A nanobody against the subtilisin inhibitor domain of a Thermomonospora protein

The surface this nanobody covers is a patch of neighboring strands and loops that is both greasy and strongly basic. Target residues V33, V50, V98 and I105 offer hydrophobic side chains on the strands, with L100 and V30 adding more from the loops. Among them stand the arginines R35, R96 and R107, while D31 supplies a lone acid near one edge. The target is a subtilisin inhibitor domain-containing protein from Thermomonospora, whose family is known for blocking subtilisin-like proteases. Every structure and every ranking described here came out of a prediction model; nothing was measured at the bench.

Target sequence: MSTLTVRLLTGAALTASLLSALPAAPAAAVDTVLRLTITEPAPTGARMVVLTCDPAGGTHPRAAAACADLTRTGGRIVRGRSNAACTREYWPATGRAVGLWRGRIVRWSRTYSNLCELRAHTGAVFRF

Starting nanobody sequence: QVQLQESGGGLVQAGGSLRLSCAASGSIFDVELMGWYRQAPGKQRELVAAIILGVWVVYANSVKGRFTISRDNAANTVYLQMNSLKPEDTAVYYCNVLLRIQGDTYKYYWGQGTQVTVSS

Computed backbone of the complex, before any changes:
């Protein structure tokens, strides 16, 4: 019984050959990287996430949905306003996007009357 | 003030390799992006490769698997290793830096460019 386990170890040479053939994948290679910031008046302040796409990721809690929205708009941050019911409270929210979307430099900033309105115009991109 | 100096361009046959360098000097703070763009005659300037936030790498689809971007942080230098070059890679290659400066303002700088010519 103990001699059978030793013979299985000698077959490991084939697996080592396969491991050496694997390409080194660049762990950080993506098509899109955006720094996204929401700024509200003090004391609320600012929040920031990084969105990556293809593959979706970064620190964005809804990266897949945000990437899908950007694909639908062809990289435009603002889309048609959704039918979201927002209060009329004035607590201005500034959205900011900086980085690359599929090779294009993105430098976008817009202030809305409140956070609900920012999200109504930008979908999942600023839902964080 | 930031100054960018490209080097490493030239003439090479298809299938060959070149390595471009871009040395950045001056007041370098809060680097958002360092990268390479190219412009072929009659075409718009397009992204080739970039390093964003010091960790994220983006490549144009046309160069994935052939080109590799890297950075030497101690020398403030970004490199572009170009392998398996094709005539379609013929262009002026420009180094670019995007800095985040005070007040969430961004300023970008461009090098003078270096010619890459790939003969068939």
């Amino acid at each position: 019984m103990s001699t059978l386990t030793v013979r299985l170890l000698t077959g490991a040479a084939l697996t080592a050959s396969l491991l050496s053939a694997l390409p080194a994948a660049p762990a950080a290679a993506v098509d899109t990287v955006l720094r996204l910031t929401i700024t509200e008046p003090a004391p609320t302040g600012a929040r920031m996430v990084v969105l990556t796409c293809d593959p979706a990721g970064g620190t964005h809690p809804r990266a897949a949905a945000a990437c899908a929205d950007l694909t639908r708009t062809g990289g435009r941050i603002v889309r048609g306003r959704s039918n979201a019911a927002c209060t009329r409270e004035y607590w201005p929210a500034t959205g900011r996007a900086v980085g690359l979307w599929r090779g294009r430099i993105v430098r976008w900033s817009r202030t809305y009357s409140n956070l609900c309105e920012l999200r109504a115009h930008t979908g999942a991109v600023f839902r964080f | 003030q930031v100054q960018l100096q490209e080097s490493g361009g030239g003439l090479v046959q298809a299938g060959g390799s070149l390595r471009l360098s871009c040395a950045a000097s001056g007041s370098i703070f809060d680097v958002e992006l360092m990268g390479w763009y190219r412009q072929a005659p009659g075409k718009q300037r397009e992204l080739v490769a970039a390093i964003i936030l010091g960790v994220w790498v983006v490549y144009a689809n046309s160069v994935k698997g052939r080109f590799t971007i890297s950075r030497d942080n101690a020398a403030n230098t970004v490199y572009l290793q170009m392998n398996s070059l094709k005539p379609e890679d013929t262009a002026v290659y420009y180094c670019n830096v995007l800095l985040r400066i005070q007040g969430d303002t961004y300023k970008y700088y461009w090098g003078q460019g270096t010619q890459v010519t790939v003969s068939s």

Residues are numbered straight along each chain, not by an antibody scheme. In the starting model, all three CDRs met the target. From CDR1, binder E32 formed a salt bridge with target R35, and L33 sat against L100. In CDR2, I52, L53, W56 and V58 covered hydrophobic ground, and V57 paired backbone to backbone with A28 and V30. In CDR3, D104 formed a salt bridge with R96, Y106 lay on V98 while its backbone hydrogen-bonded to R107, and Y108 also rested on R107. The framework added L47, near L100 and G103, and K64, in a salt bridge with D31.

The first mutant carried L33->R in CDR1 and L53->N in CDR2. In the template, L33 touched target L100 and L53 touched target V50, both hydrophobic contacts. The mutant ranked far lower, so the template stayed as it was. The model could not place either new side chain with confidence. A likely reason is that a charged and a polar group suit these greasy neighbors poorly, though the pair cannot be split.

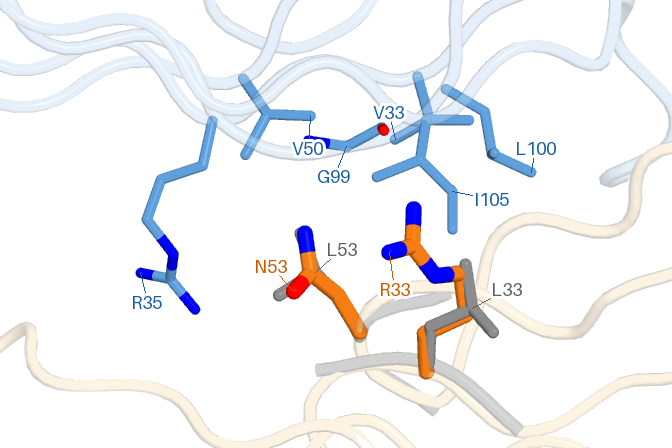
Binder changes L33->R and L53->N, with the old side chains in gray, the new ones in orange and target residues including V50 and L100 in blue, laid onto the earlier design's pose. These views use one predicted model apiece and draw its polar contacts as dashes; only those that persist from model to model count as bonds in the text.

The next mutant joined two CDR2 changes, L53->I and W56->Y. L53 still touched V50, while W56 spread over target A28, V33, V50 and T52. This mutant ranked higher and became the new template, carrying both changes. I53 now reached R35 as well as V50, and Y56 kept V33, V50 and T52 but gave up A28. Perhaps the smaller tyrosine ring fitted the strands more easily, but the two changes came together and neither can claim the gain.

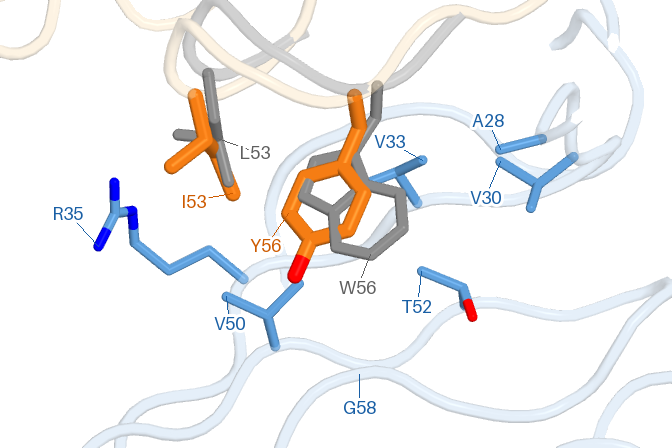
Binder changes L53->I and W56->Y beside target residues V33, R35, V50 and T52.

Then came E32->Y with I53->Q. In the template, binder E32 held R35 through a salt bridge, and I53 lay against R35 and V50. The mutant was expected to hurt binding badly, and neither change was kept. No reliable placement emerged for Y32 or Q53. Tyrosine carries no negative charge to offer R35, which may account for part of the drop.

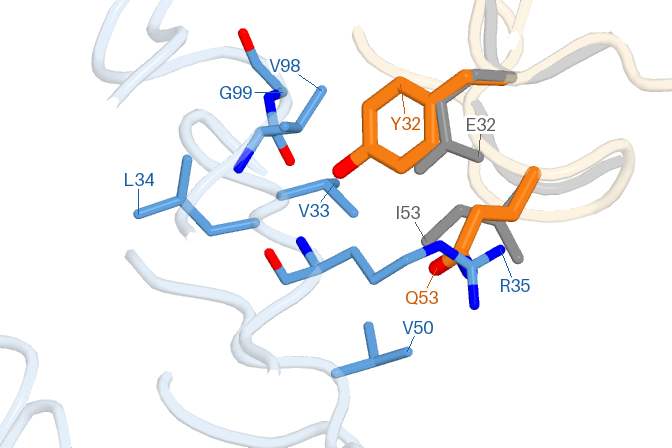
Binder changes E32->Y and I53->Q near target residues R35, V50 and V98, laid onto the earlier design's pose.

Another mutant paired V58->L in CDR2 with Y106->M in CDR3. V58 touched target V30 and D31; Y106 covered V98, and its backbone hydrogen-bonded to R107. The result ranked far below the template, which was retained. L58 actually gained L100, and binder L98 newly met V98. M106 still touched V98, but the backbone hydrogen bond to R107 was gone, and that loss is a plausible contributor.

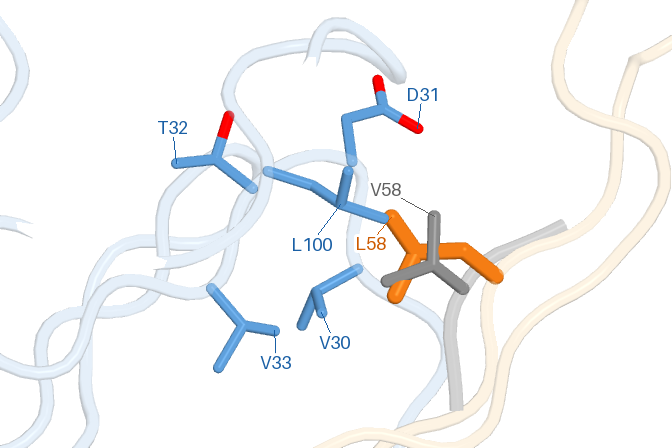
Binder change V58->L beside target residues V30, D31 and L100.

L33->F and V58->I were tried together next. L33 was the CDR1 residue resting on target L100, and V58 again touched V30 and D31. The mutant ranked lower, and both positions kept their template residues. Yet F33 held on to L100, and I58 added T32 and L100 to its old partners. The contacts do not explain the drop.

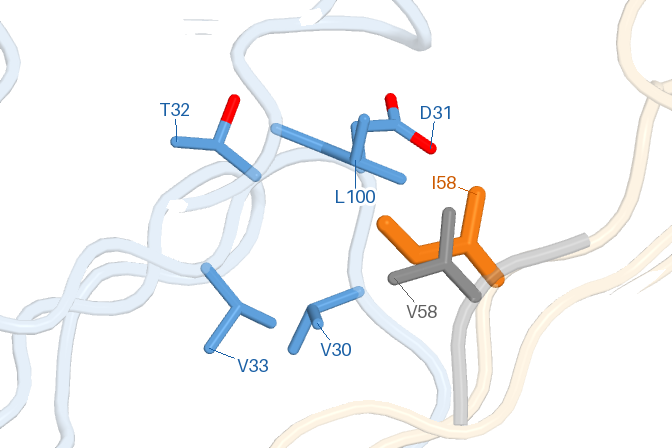
Binder change V58->I beside target residues V30, D31, T32 and L100.

With E32->P and V58->L, the salt-bridging acid opposite R35 gave way to proline, while the valine near V30 and D31 grew by one carbon. Binding was predicted to suffer heavily, and the template went forward unchanged. Neither new residue could be placed with confidence. Proline has no charge with which to answer an arginine, a probable part of the cost.

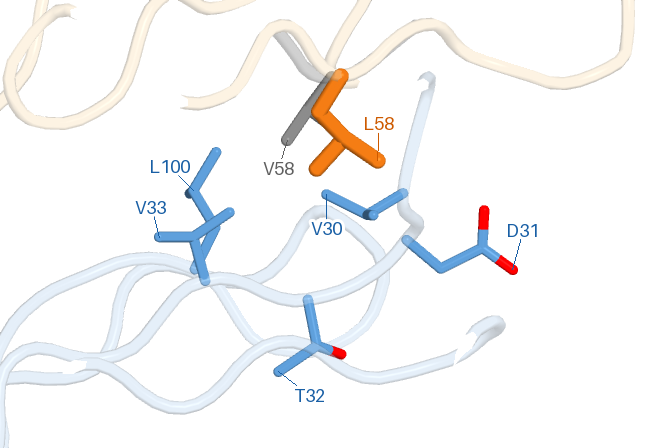
Binder change V58->L near target residues V30, D31 and L100, laid onto the earlier design's pose.

The following mutant combined L33->I with G103->L in CDR3. L33 touched L100, whereas G103 had no lasting contact with the target. It ranked lower, and neither change was adopted. The whole pose shifted: I33 now met G99 instead of L100, and L103 still found no steady partner. The branched isoleucine may fill the space near L100 differently from leucine, but the shift may equally owe something to L103.

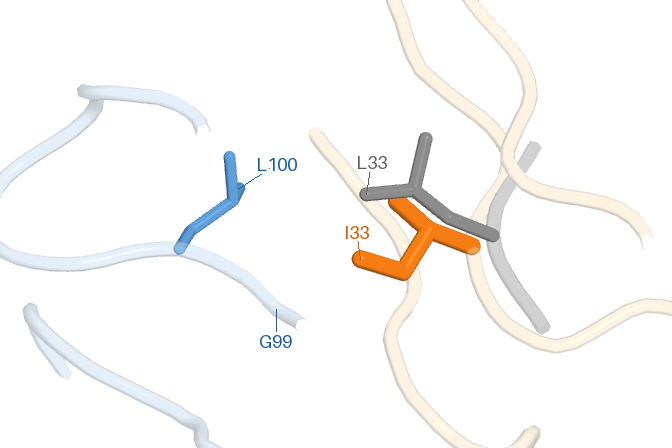
Binder change L33->I beside target residues G99 and L100.

Two CDR2 positions changed again in I53->F with Y56->N. I53 lay on R35 and V50; Y56 covered V33, V50 and T52. This mutant ranked far lower and was set aside. F53 reached widely, to V33, L34, R35, V98 and G99, but lost V50. N56 kept only V33, and E32 lost its packing contact with R35. A small polar asparagine probably covers hydrophobic strands less well than tyrosine does.

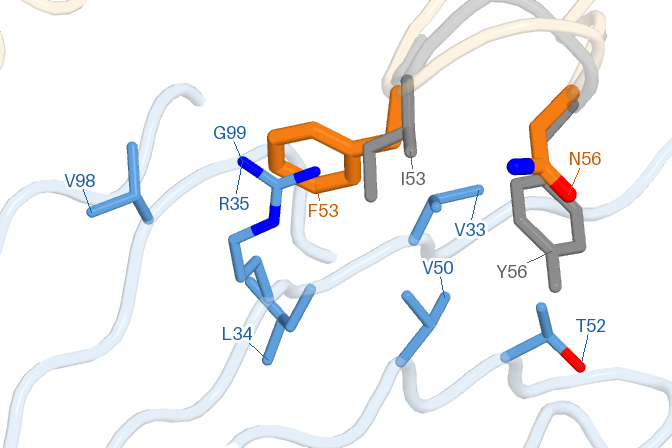
Binder changes I53->F and Y56->N around target residues V33, R35, V50 and T52.

I53->S and V58->A trimmed two side chains at once, one facing R35 and V50, the other V30 and D31. The mutant ranked lower, leaving the template in place. S53 only grazed R35, A58 kept D31 alone, and the pose moved. E32 exchanged its packing on R35 for V98, I52 gained G99, Y56 lost T52, and V57 lost its backbone pairing with V30. Binder R100 also came close to the like-charged R96. Smaller side chains bury less surface, which fits the result.

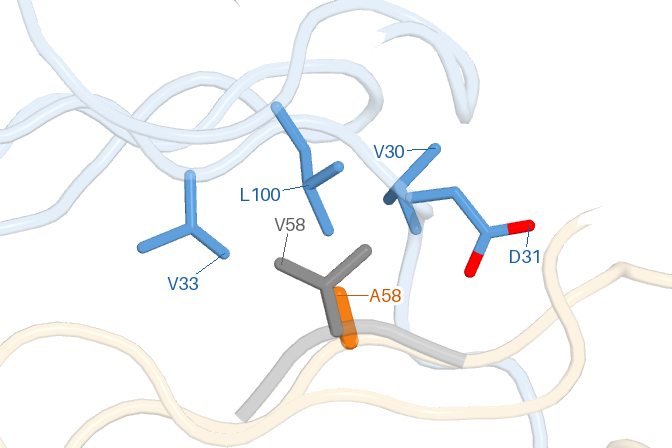
Binder change V58->A beside target residues V30, D31 and L100.

Y59->F was joined with Y106->R. Y59 had no steady contact with the target, while Y106 sat on V98 with its backbone bonded to R107. The mutant was expected to hurt binding severely, and the template kept both tyrosines. The model gave no dependable position for either replacement. An added positive charge close to target R107 would be expected to meet repulsion, a reasonable suspicion for R106.

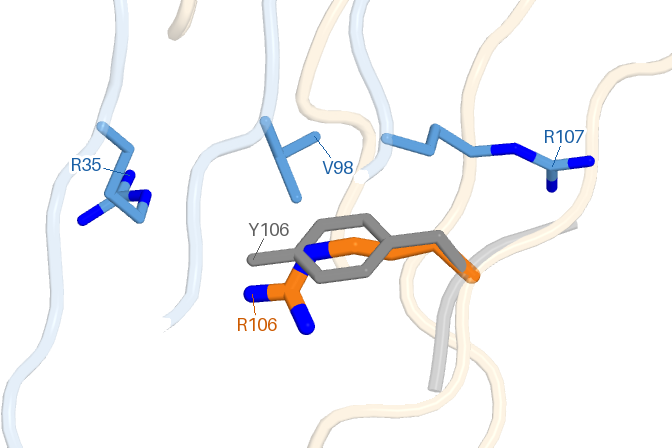
Binder change Y106->R near target residues R35, V98 and R107, laid onto the earlier design's pose.

Next came I52->V in CDR2 and Y108->E in CDR3. I52 touched target V33 and L100, and Y108 lay against I105 and R107. The mutant ranked higher, and both changes passed into a new template. V52 kept both of its predecessor's contacts, while E108 formed a salt bridge with R107. Opposite charges offer a sensible explanation, although no mutant tested Y108->E by itself.

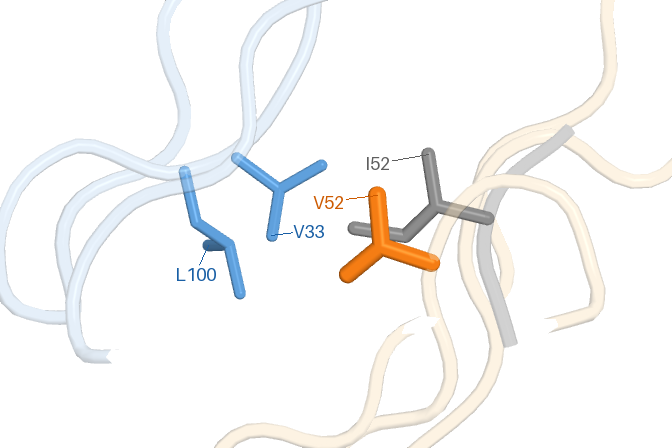
Binder change I52->V beside target residues V33 and L100.

On this template, I53->S was paired with V57->L. I53 touched R35 and V50, and V57 held A28 and V30 through backbone hydrogen bonds. The mutant ranked lower, and neither change was carried on. S53 made a hydrogen bond with R35 but no longer met V50; L57 kept its backbone bond to V30 and lost the one to A28. E108 now rested on I105 and R107, while E32 lost its packing on R35. Serine's small size may leave V50 poorly covered.

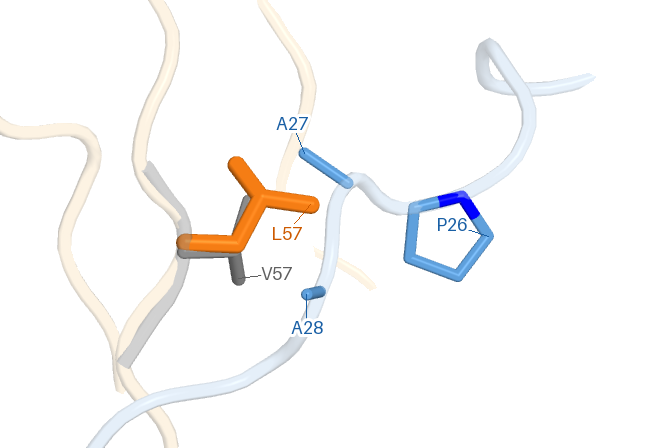
Binder change V57->L beside target residues P26, A27 and A28.

R100->K and D104->K both altered charged CDR3 positions. R100 sat uncomfortably near the like-charged R35, and D104 touched R96 and formed a salt bridge with it. The mutant ranked level with the template, which was kept. K100 had no steady contact, K104 still lay against R96 without the salt bridge, and E108 gained I105. Losing one attraction may have been offset by easing the repulsion at R35, but the pair leaves this open.

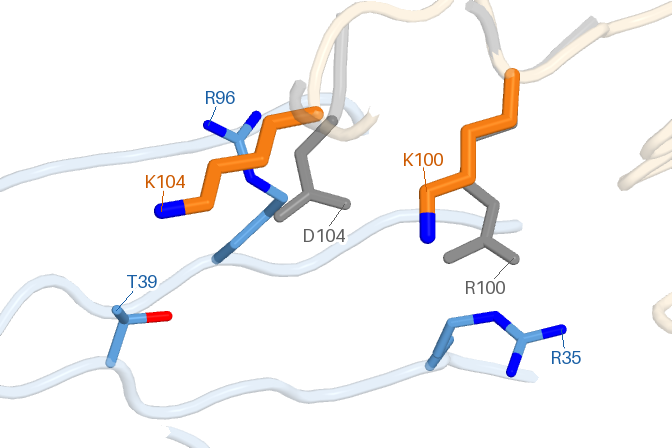
Binder changes R100->K and D104->K near target residues R35 and R96.

Y56->I and V57->T came together in CDR2. Y56 covered V33, V50 and T52, and V57 supplied the backbone pairing with A28 and V30. The mutant ranked lower and was not adopted. I56 kept only V33, and T57 lost all steady contact. Elsewhere, L98 met I105 and D104 hydrogen-bonded to S109, but E32 lost its packing on R35. Isoleucine lacks tyrosine's broad ring, which may explain the thinner coverage.

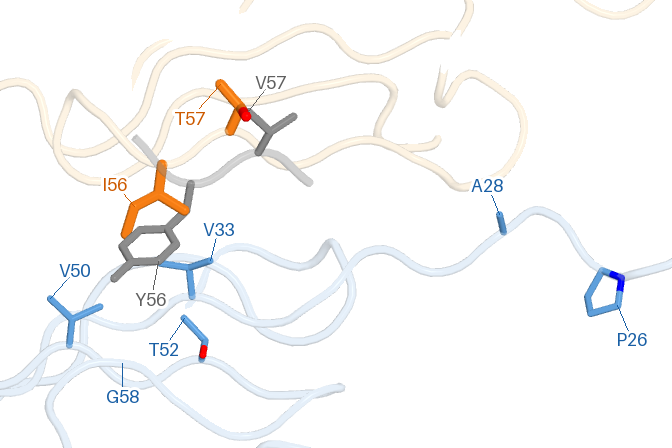
Binder changes Y56->I and V57->T beside target residues A28, V33, V50 and T52.

V58->A returned, this time with K107->E in CDR3. In this template V58 touched V30, D31 and L100, while K107 only brushed target R107. The mutant ranked about even with the template, which remained in use. A58 kept faint contact with V30 and L100, and E107 made no steady contact at all. Removing a positive charge near R107 could have made up for the smaller side chain at 58, though the contacts do not settle it.

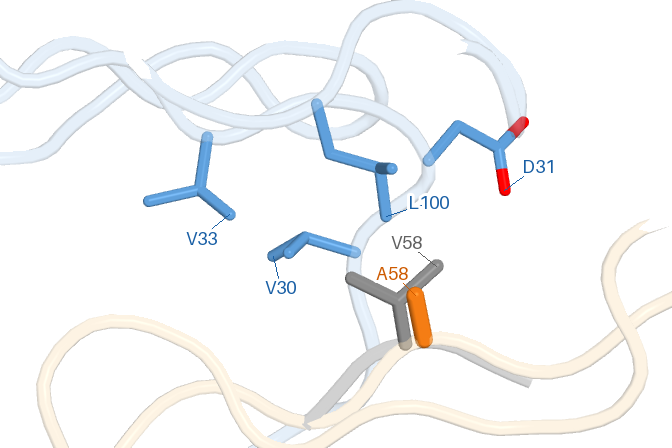
Binder change V58->A beside target residues V30, D31 and L100.

E32->L was combined with L98->S. E32 touched R35 and V98 and formed the salt bridge with R35; L98 lay against R107. The mutant ranked far lower, so the template kept both residues. L32 retained V98 but lost R35, S98 had no steady contact, and I53 picked up V33. Leucine can replace the greasy part of glutamate's role but not its charge, a likely source of the loss.

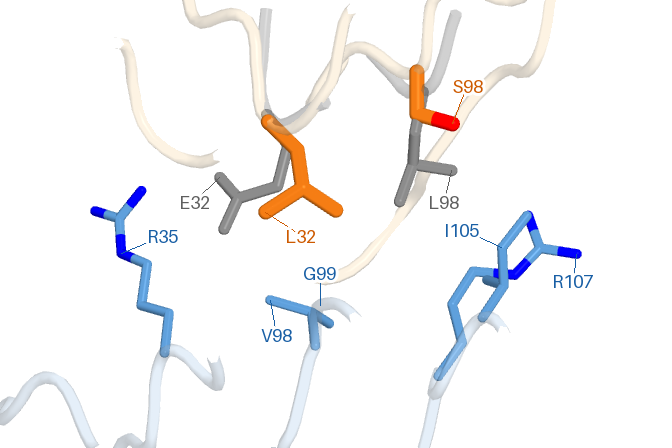
Binder changes E32->L and L98->S near target residues R35, V98 and R107.

I53->Q was then tested with V55->I. I53 touched R35 and V50, and V55 made only slight contact with A28. The mutant ranked on a par with the template, and neither change was taken up. Q53 stayed on R35 but left V50, I55 was as marginal as V55, and Y56 gained A28. Glutamine is long and polar enough to sit beside an arginine, which may be why the change was tolerated.

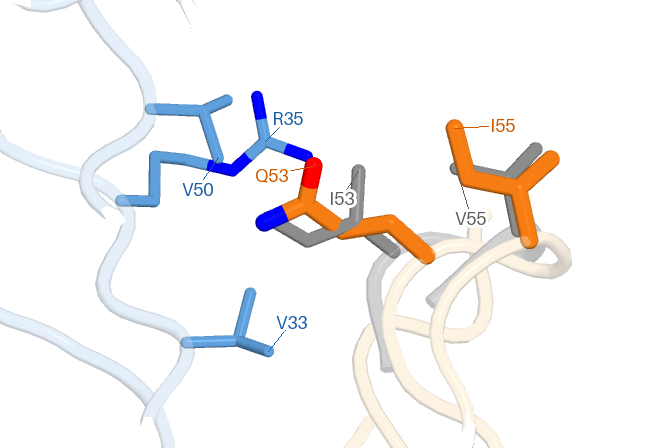
Binder changes I53->Q and V55->I near target residues V33, R35 and V50.

The last mutant set I53->Q beside Y56->L. I53 again spanned R35 and V50, and Y56 covered V33, V50 and T52. It ranked far lower and was dropped. The pose shifted: Q53 kept R35, but L56 kept only V33. E32 lost its packing on R35, V52 lost L100, and V57 lost its backbone bond to V30, while Y106 and E108 gained contacts around R107 and I105. As Q53 had been tolerated beside I55, the loss of the tyrosine ring is the likelier culprit, though not a proven one.

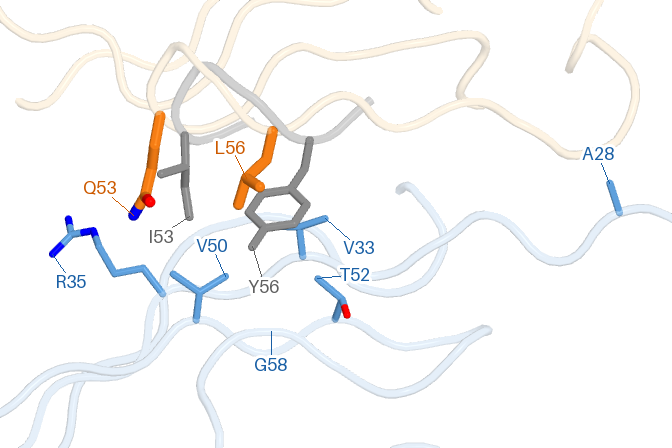
Binder changes I53->Q and Y56->L beside target residues V33, R35, V50 and T52.

The best design was therefore the template made by I52->V and Y108->E on top of L53->I and W56->Y. It ranked far higher than the starting nanobody, with moderate confidence in its modelled interface.

Final nanobody sequence: QVQLQESGGGLVQAGGSLRLSCAASGSIFDVELMGWYRQAPGKQRELVAAIVIGVYVVYANSVKGRFTISRDNAANTVYLQMNSLKPEDTAVYYCNVLLRIQGDTYKEYWGQGTQVTVSS

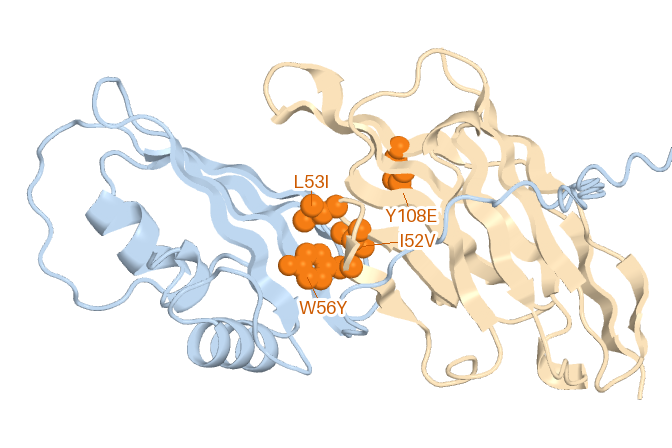
The whole final complex, with the target in pale blue, the binder in pale orange and the side chains that differ from the start as orange spheres.

What the predictions favor on this target is a hydrophobic core ringed by acids. Position 32 seems to want a glutamate facing R35: tyrosine, proline and leucine there all fell far behind, though always with a second change. Position 33 did best with leucine against L100; arginine, phenylalanine and isoleucine each ranked lower, again in company. Position 56 favored tyrosine over V33, V50 and T52, since asparagine, isoleucine and leucine all kept less of that surface and ranked lower in their pairs.

Position 53 suits isoleucine, which reaches both R35 and V50. Glutamine was tolerated in one pairing, whereas serine and phenylalanine appeared only in mutants that ranked lower. Position 52 accepts valine, and 58 is best left as valine: larger residues came with losses, and alanine held level once but not twice. At 57, the backbone pairing with A28 and V30 looks worth protecting, as both mutants that disturbed it there ranked lower.

In CDR3, tyrosine at 106 is favored on V98, and glutamate at 108 offers a fitting partner for R107. The salt bridge from D104 to R96 looks less essential, because a paired swap to lysine cost nothing overall. K64 opposite D31 and L47 near G103 were never varied, so their worth is untested. The main things to avoid are new positive charge near the target's arginines, polar or undersized side chains over its valines, and the assumption that more contacts mean a better rank: some mutants gained contacts and still fell behind.